The surface of the endoribonuclease YbeY (from Gammaproteobacteria) covered by this nanobody spans a helical region, neighbouring strands and a long loop, with many acidic side chains around exposed hydrophobic ones.

Target: MSTIVIDYQTESIPDDWLYPAEWRIQRWLDCALTVLAIDEALEVTIRLVDNDEITELNAEYRGKNAPTNVLSFPCDWDLPEEPRLLGDIVIAVQIVNQEAKAQKKKMEQHWAHMTIHGLLHLLDYDHIEEKEAQIMEDLERTILAQLGFPDPYCA

Starting nanobody: QVQLQESGGGLVQAGGSLRLSCTASGRSFSLYIMGWFRQAPGKDREFVAAIYGRGTYTDNAGSVKGRFTISRDNAKNTVYLQMNSLKPEDTAVYYCAAKLYRRSLRAEDFRYWGQGTQVTVSS

This is the structural model for those sequences.
């Protein structure tokens, strides 16, 4: 039984671009919450964008005039109501697909990794310090392994 | 870049109702936190209400709680402020504002602003 509601936004990209169906995203996030032992009701926005849109968002949010594969916008409103709003995961469809091809990974494998990576950032995990990066990477490996995917950090 | 345009202001008698609208230009509207602020003559701009993404989460200033309702229509890139039971102290210029992310709902944390619409409540 899922405890996370997904606002899946695909309106800004062409319908014929390759991206995961919502039920796959739901499955990945449900698995992540199980591994993390989170049972509270949550909501997340996942917005799929092109390179131009993510460049604009990256410039506004991080001051970088460049595209990136994933942006996470945590929501820090102190709201009393459930579900708890985690924030937004914004994914550049072109970049993620190009990375999967360049790294010789199946599309689903790389998308699952990017989505879980974005979720962990919303939950305030960070890989800036070496110890914290190892914790985050180990969680990603554990979640992906439970979904049947190989270690994303294995060359 | 977001451009905001308010409409719907005017003169209304105390106890009356008014609905403000704000249209936004640009894409990614559904990612923005949208807010309403107001400024009475000689006073600082104050927070009125805010609404997140899909419209599930809202916050209202204590002075308007129960009387004002913020809502949004993401298909029309529009945010609304329904103002009921208006009082003379609600007289102000009302501003629409937008931001992508921030912990607080203070005016200094909002990046984009409309030009404002006057609301006047007569006794």
């Amino acid at each position: 039984m899922s405890t996370i509601v997904i606002d899946y936004q695909t309106e800004s990209i062409p319908d014929d671009w390759l991206y995961p169906a919502e039920w796959r995203i739901q499955r990945w996030l449900d698995c992540a919450l199980t591994v993390l032992a989170i049972d509270e009701a949550l909501e997340v926005t996942i917005r799929l964008v092109d390179n131009d849109e993510i460049t604009e968002l990256n410039a506004e949010y991080r001051g970088k005039n460049a595209p990136t594969n994933v942006l996470s916008f945590p929501c820090d409103w102190d709201l009393p109501e459930e579900p708890r709003l985690l924030g937004d995961i914004v994914i550049a469809v072109q970049i993620v697909n190009q990375e999967a091809k360049a790294q010789k990974k199946k599309m689903e494998q790389h998308w699952a990794h990017m989505t879980i990576h974005g979720l962990l950032h919303l939950l305030d995990y960070d890989h800036i310090e070496e110890k914290e990066a190892q914790i985050m990477e180990d969680l990603e490996r554990t979640i992906l392994a439970q979904l049947g995917f190989p270690d994303p950090y294995c060359a | 870049q977001v451009q905001l345009q308010e409409s719907g202001g005017g003169l209304v008698q105390a106890g009356g109702s008014l609905r403000l609208s704000c249209t936004a230009s640009g894409r990614s509207f559904s990612l923005y936190i949208m807010g309403w602020f107001r400024q009475a003559p000689g006073k600082d701009r104050e927070f009125v209400a805010a609404i997140y993404g899909r419209g599930t989460y809202t916050d209202n200033a204590g002075s308007v709680k129960g009387r004002f309702t913020i809502s949004r229509d993401n298909a029309k890139n529009t945010v609304y402020l329904q103002m009921n039971s208006l009082k003379p102290e609600d007289t102000a210029v009302y501003y629409c504002a937008a931001k992508l992310y921030r912990r607080s709902l203070r005016a200094e944390d909002f990046r984009y602003w409309g030009q404002g619409t006057q609301v006047t409540v007569s006794s």

All structures and changes in binding described here were computed, and none was measured. Numbering is sequential along each chain, not by an antibody scheme. Mutations are always in the nanobody, and each step was built on and compared with the baseline, the best design up to then.

## Step 1: S28M and Y32W

In CDR1, S28 hydrogen-bonded to the target's E53, and Y32 to its E60. With S28M and Y32W, predicted binding was weaker. The complex could not be modelled reliably, so the new contacts are unknown. Both mutations removed a hydroxyl that served a glutamate, a possible cause.

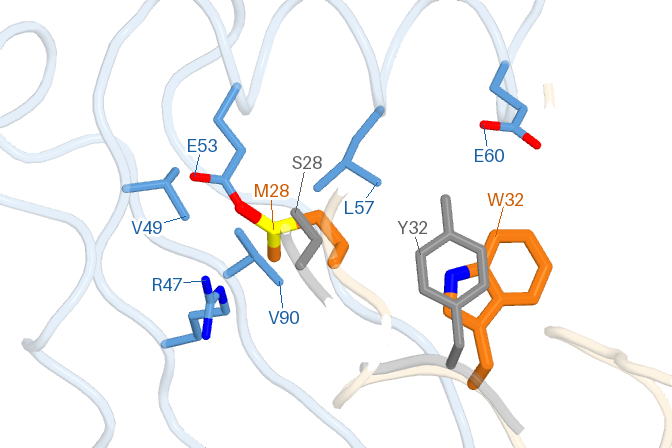
S28M and Y32W near target E53, L57 and E60, with old side chains gray, new ones orange and target residues blue. Each close-up shows one of several predicted models, with close polar atoms joined by dashes; the text counts only contacts that most of the models share.

## Step 2: Y101A and R102G

Y101A and R102G shrank two CDR3 residues: the tyrosine had rested against target Y61, while the arginine only grazed W77. Predicted binding was stronger, and both entered the baseline. A101 met target F73, and G102 lay lightly against P74 and D76. Less bulk may have let the loop settle closer, though neither mutation was tried alone.

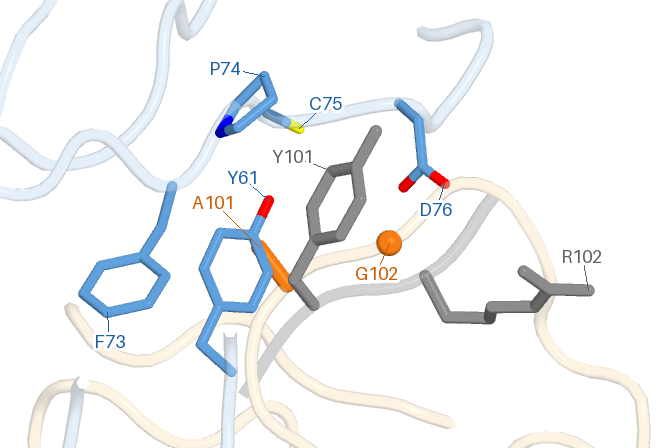
Y101A and R102G beside target Y61, F73, P74 and D76.

## Step 3: Y57F and Y112F

Y57F and Y112F each removed a hydroxyl. Y57 in CDR2 touched target L79 and L85 and hydrogen-bonded to E43 and the P83 backbone; Y112 in CDR3 bonded to E60. The pair weakened predicted binding. Both rings stayed in contact but lost their hydrogen bonds, suggesting that nonpolar contact alone was not enough at one or both sites.

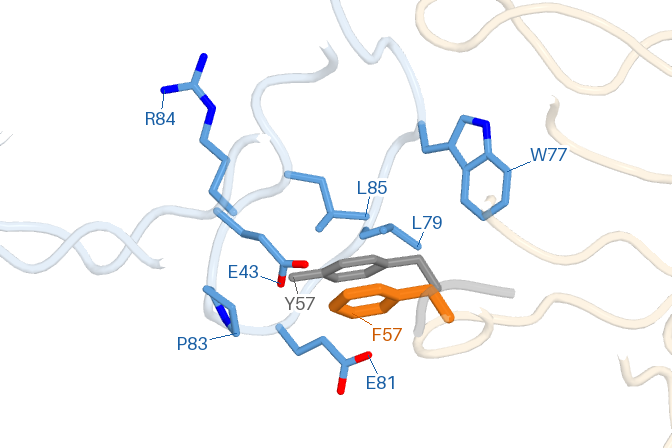
Y57F among target E43, L79, E81, P83 and L85.

## Step 4: Y52N and T56S

Y52N replaced a CDR2 ring that touched target W77, L85 and G87 and hydrogen-bonded to D88; nearby, T56S changed a residue with no lasting contact. Binding was predicted to be stronger, and both were kept. N52 still touched W77 and L85, while S56 gained a hydrogen bond to E43. That bond, or reduced crowding, may have outweighed the loss at D88.

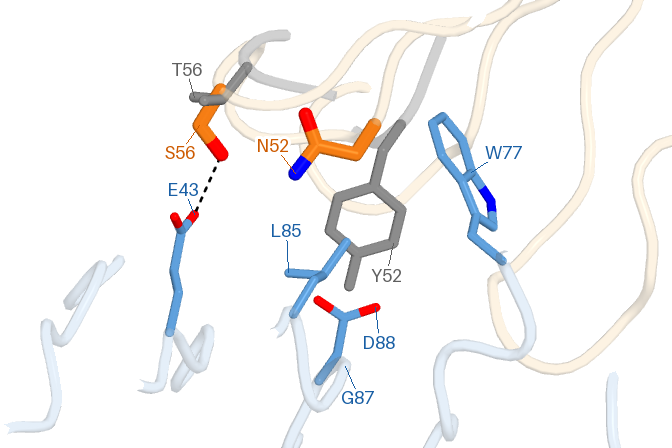
Y52N and T56S with target E43, W77, L85 and D88.

## Step 5: Y57R

Y57, by now lying against target W77, L79 and L85, was changed alone by Y57R. Stronger predicted binding made this the baseline. The arginine kept those contacts and added a salt bridge to E81 and a hydrogen bond to the P83 backbone. Its long chain probably stood in for the ring, while its tip offered polar contacts that phenylalanine could not.

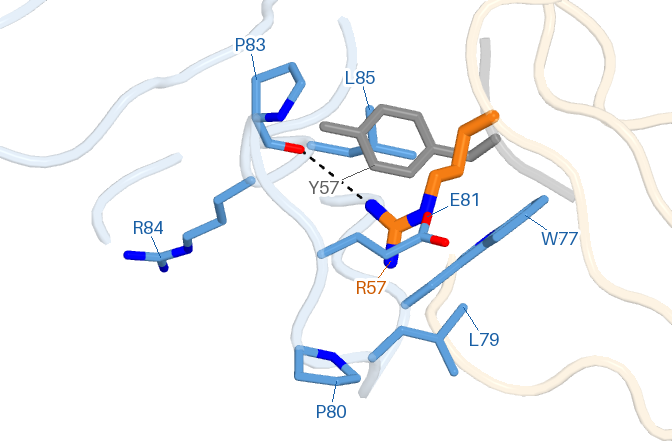
Y57R against target W77, L79, E81, P83 and L85.

## Step 6: S30E

S30E put an acid in CDR1 where serine hydrogen-bonded to target E11. Predicted binding became much weaker. E30 did form a salt bridge with target R47, but the nanobody's R27 lost its backbone hydrogen bond to that residue, and its R103 came near target R84, a like charge. Those changes, and perhaps repulsion from E11, apparently cost more than the bridge returned.

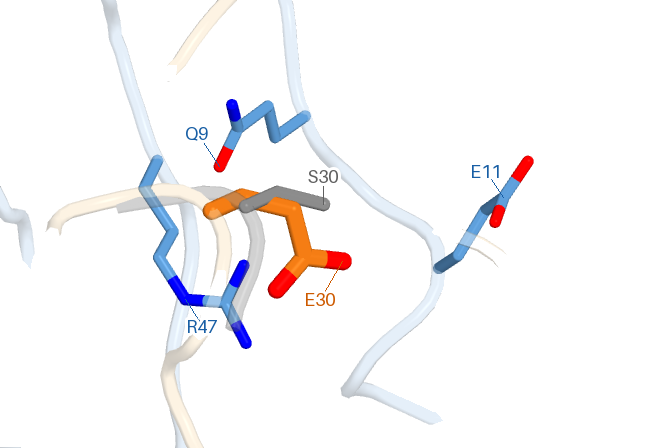
S30E near target Q9, E11 and R47.

## Step 7: R54K and R103D

R54K and R103D altered two salt-bridging arginines: R54 in CDR2 paired with target E43, and R103 in CDR3 with D76. The result was weaker predicted binding. Both bridges disappeared, leaving K54 against target D7 and D103 against D76. Lysine's retained charge did not preserve the pairing, and aspartate facing aspartate was probably unfavorable.

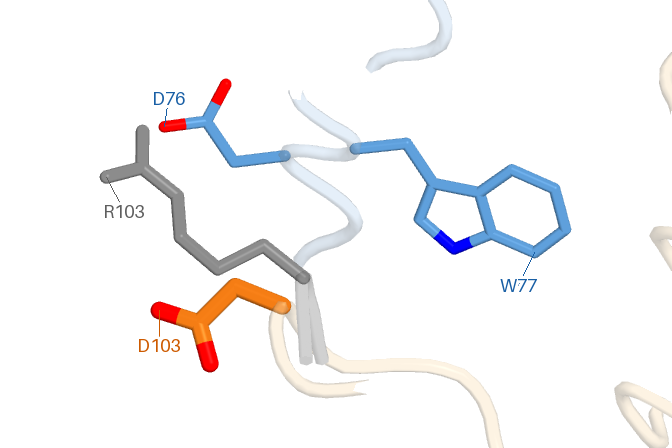
R103D beside target D76 and W77.

## Step 8: L31R and A101D

L31R and A101D introduced charges where L31 in CDR1 nestled among target R47, L57, D88 and V90, and A101 touched Y61 and F73. Predicted binding was far weaker. No dependable placement of the nanobody emerged. Burying charge against these largely nonpolar contacts is a plausible reason, but the two effects cannot be separated.

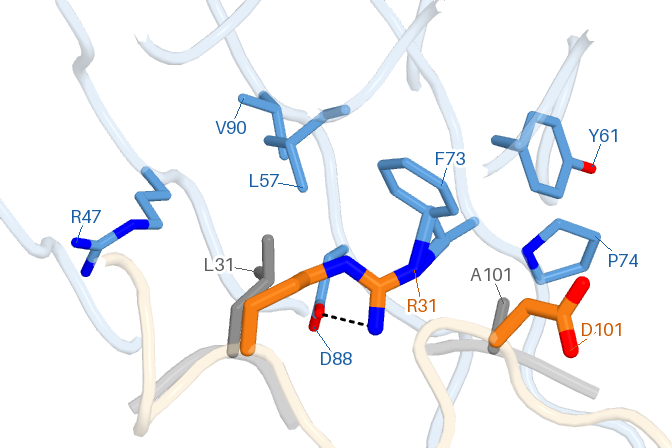
L31R and A101D with target R47, L57, Y61, F73 and V90.

## Step 9: Y32W and D59W

Y32W was paired with D59W. Y32 hydrogen-bonded to target E60, and D59 in CDR2 touched W77 and L79. Together they sharply weakened predicted binding. W32 lay against Y61 without the E60 bond, and W59 touched the same residues as the aspartate. The nanobody's L31 lost target L57 and its A50 lost W77, suggesting that the larger rings disturbed the fit nearby.

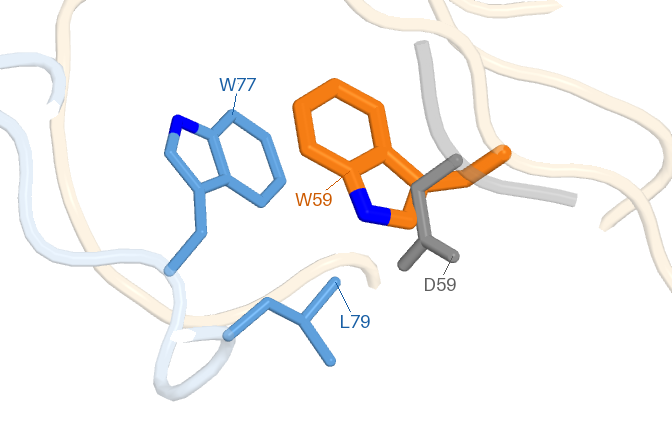
D59W next to target W77 and L79.

## Step 10: L31Q and A101V

L31Q and A101V changed the leucine among target R47, L57, D88 and V90 and the alanine against Y61 and F73. Binding was predicted to be much weaker. The nanobody shifted: V101 kept both aromatic partners, but Q31 left the leucine's site, touching Q9 and bonding through backbone to R47. Its R27 also lost the salt bridge to target D50. As in step 8, a polar residue at 31 may have removed a hydrophobic anchor, although position 101 also grew both times.

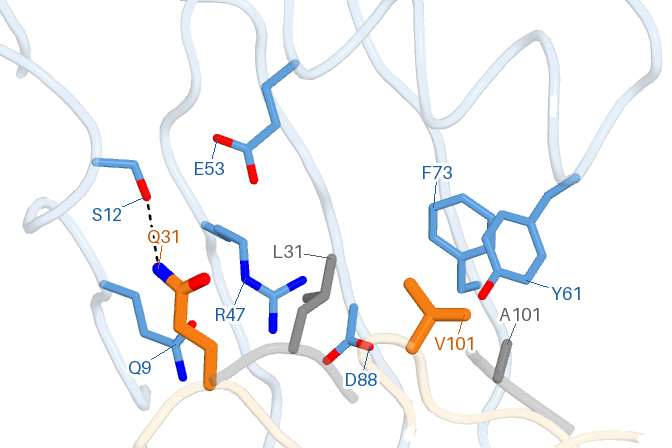
L31Q and A101V with target Q9, R47, Y61, F73 and D88.

## Step 11: S104G

S104G removed a CDR3 side chain with no consistent target contact. Predicted binding was essentially unchanged, and the baseline stayed. G104 only brushed target D76, so the serine probably contributed little.

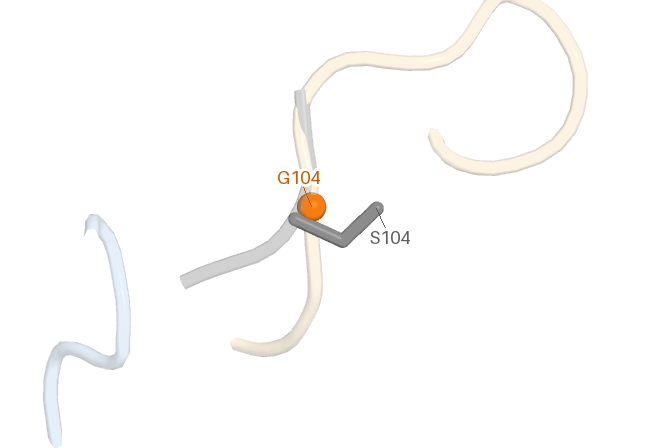
S104G, with no target residue close enough to be drawn.

## Step 12: I33M and S104G

S104G, again replacing a serine without steady contact, came with I33M in CDR1, where isoleucine touched target C75 and W77. The predictions showed stronger binding, and both were carried forward. M33 touched W77 alone and G104 had no lasting partner; the nanobody's L100 gained target Y61, while its R57 lost the E81 salt bridge. Since S104G alone was neutral, I33M probably made the difference, alone or helped by the glycine. Flexible methionine may fit W77 better, but the contacts do not clearly explain the gain.

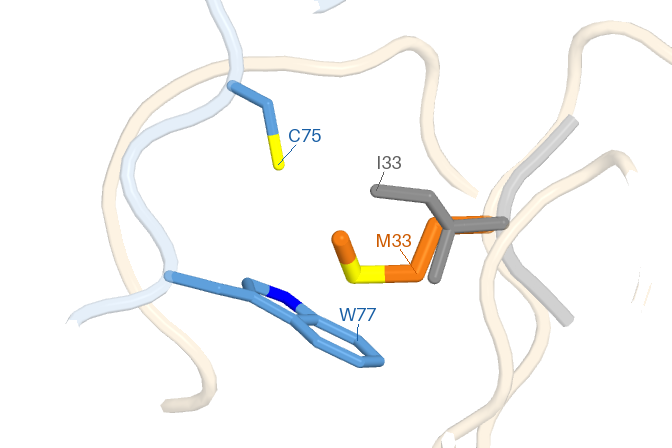
I33M beside target C75 and W77.

## Step 13: R54L

R54L replaced the arginine that touched target D7 and formed a salt bridge with E43. This weakened predicted binding. Leucine kept only the D7 contact. Like lysine in step 7, it failed to engage E43, which points to a need for arginine's long reach and charged tip.

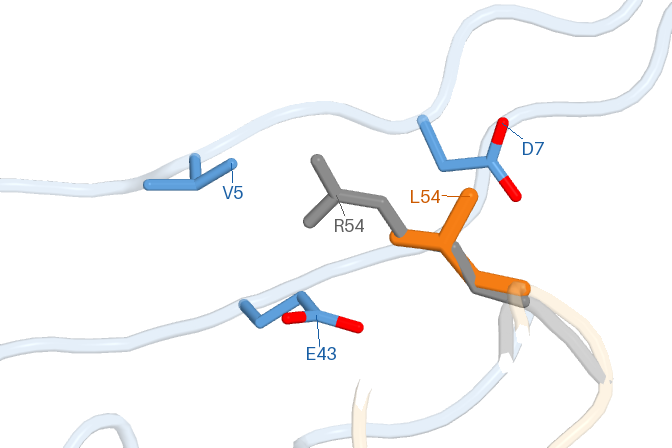
R54L near target V5, D7 and E43.

## Step 14: F110Y and R111K

F110Y and R111K were conservative CDR3 mutations: F110 had no regular target contact, and R111 leaned on E60. Predicted binding came out weaker. Y110 remained without a partner and K111 still touched E60, while the nanobody's L100 lost target Y61. These small differences leave the reason unclear.

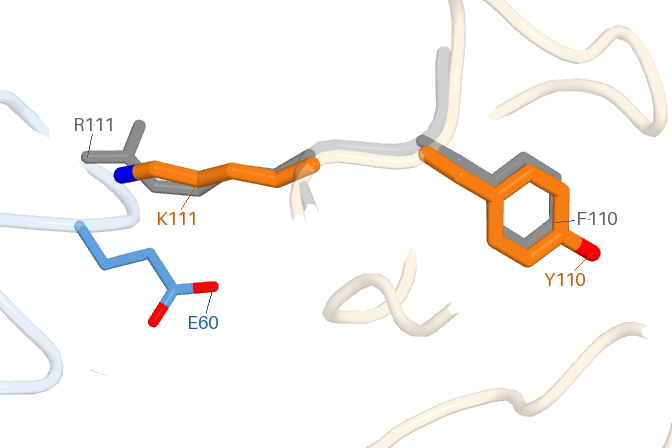
F110Y and R111K, with target E60.

## Step 15: L105N and R111K

R111K was next combined with L105N, also in CDR3; R111 touched target E60, and L105 rested on W77. The variant had weaker predicted binding. Both new residues only skimmed those partners, and the nanobody's R103 lost its salt bridge to D76. A short polar side chain probably covers tryptophan poorly, though R111K may share the cost.

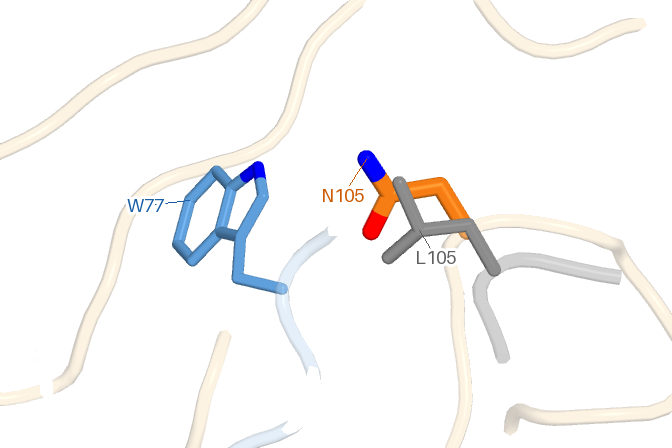
L105N beside target W77.

## Step 16: D59W and G102W

D59W and G102W added two large rings. D59 hardly reached target W77, while G102 made a backbone-to-backbone hydrogen bond with P74. Predicted binding was far weaker. W59 touched W77, L79 and L85; W102 touched C75 and L85, its backbone bond now going to D76. The nanobody's A50 lost W77 and its N52 lost L85, so the added bulk probably displaced existing contacts.

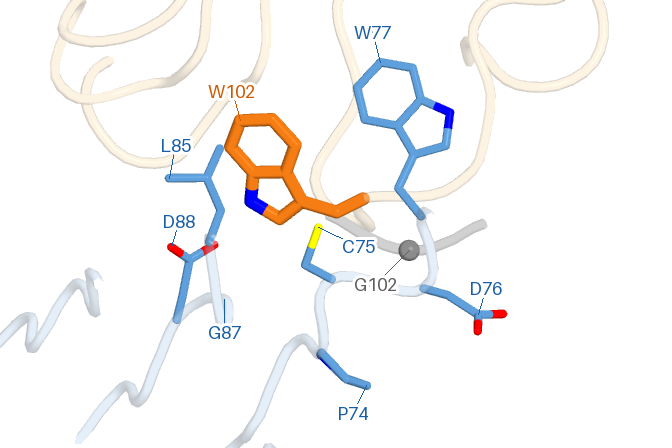
G102W among target P74, C75, D76, W77 and L85.

## The resulting design

The best design was the baseline from step 12, carrying I33M, Y52N, T56S, Y57R, Y101A, R102G and S104G. Its interface was modelled with confidence, and its predicted binding was much stronger than that of the starting nanobody.

Final nanobody: QVQLQESGGGLVQAGGSLRLSCTASGRSFSLYMMGWFRQAPGKDREFVAAINGRGSRTDNAGSVKGRFTISRDNAKNTVYLQMNSLKPEDTAVYYCAAKLAGRGLRAEDFRYWGQGTQVTVSS

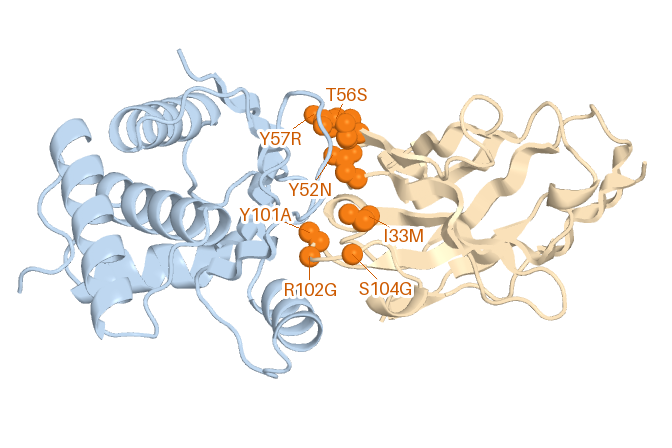
The final complex, with the target pale blue, the nanobody pale orange and side chains that differ from the start as orange spheres.

## What this target wants

The predictions favor arginines along the acidic rim: nanobody R54 at target E43, R57 along the loop from W77 to L85, and R103 at D76. Single mutations support the first two most directly. R27, paired with target D50 and E53, was never varied. They also favor keeping the hydroxyls of nanobody S28 at target E53, S56 at E43, and Y32 and Y112 at E60, though these were changed only in pairs.

Nonpolar contact is favored from nanobody L31 at target L57 and V90, from L100 at L57, Y61 and F73, and from M33, A50 and L105 around W77. Small residues suit nanobody positions 101 and 102, where CDR3 approaches target F73 and P74, and position 52 did not need its ring.

The predictions argue against glutamate at nanobody position 30 and against replacing R54. With less certainty, because the mutations came in pairs, they disfavor polar residues at 31 or 105, acids at 101 or 103, lysine at 111, and tryptophan at 32, 59 or 102.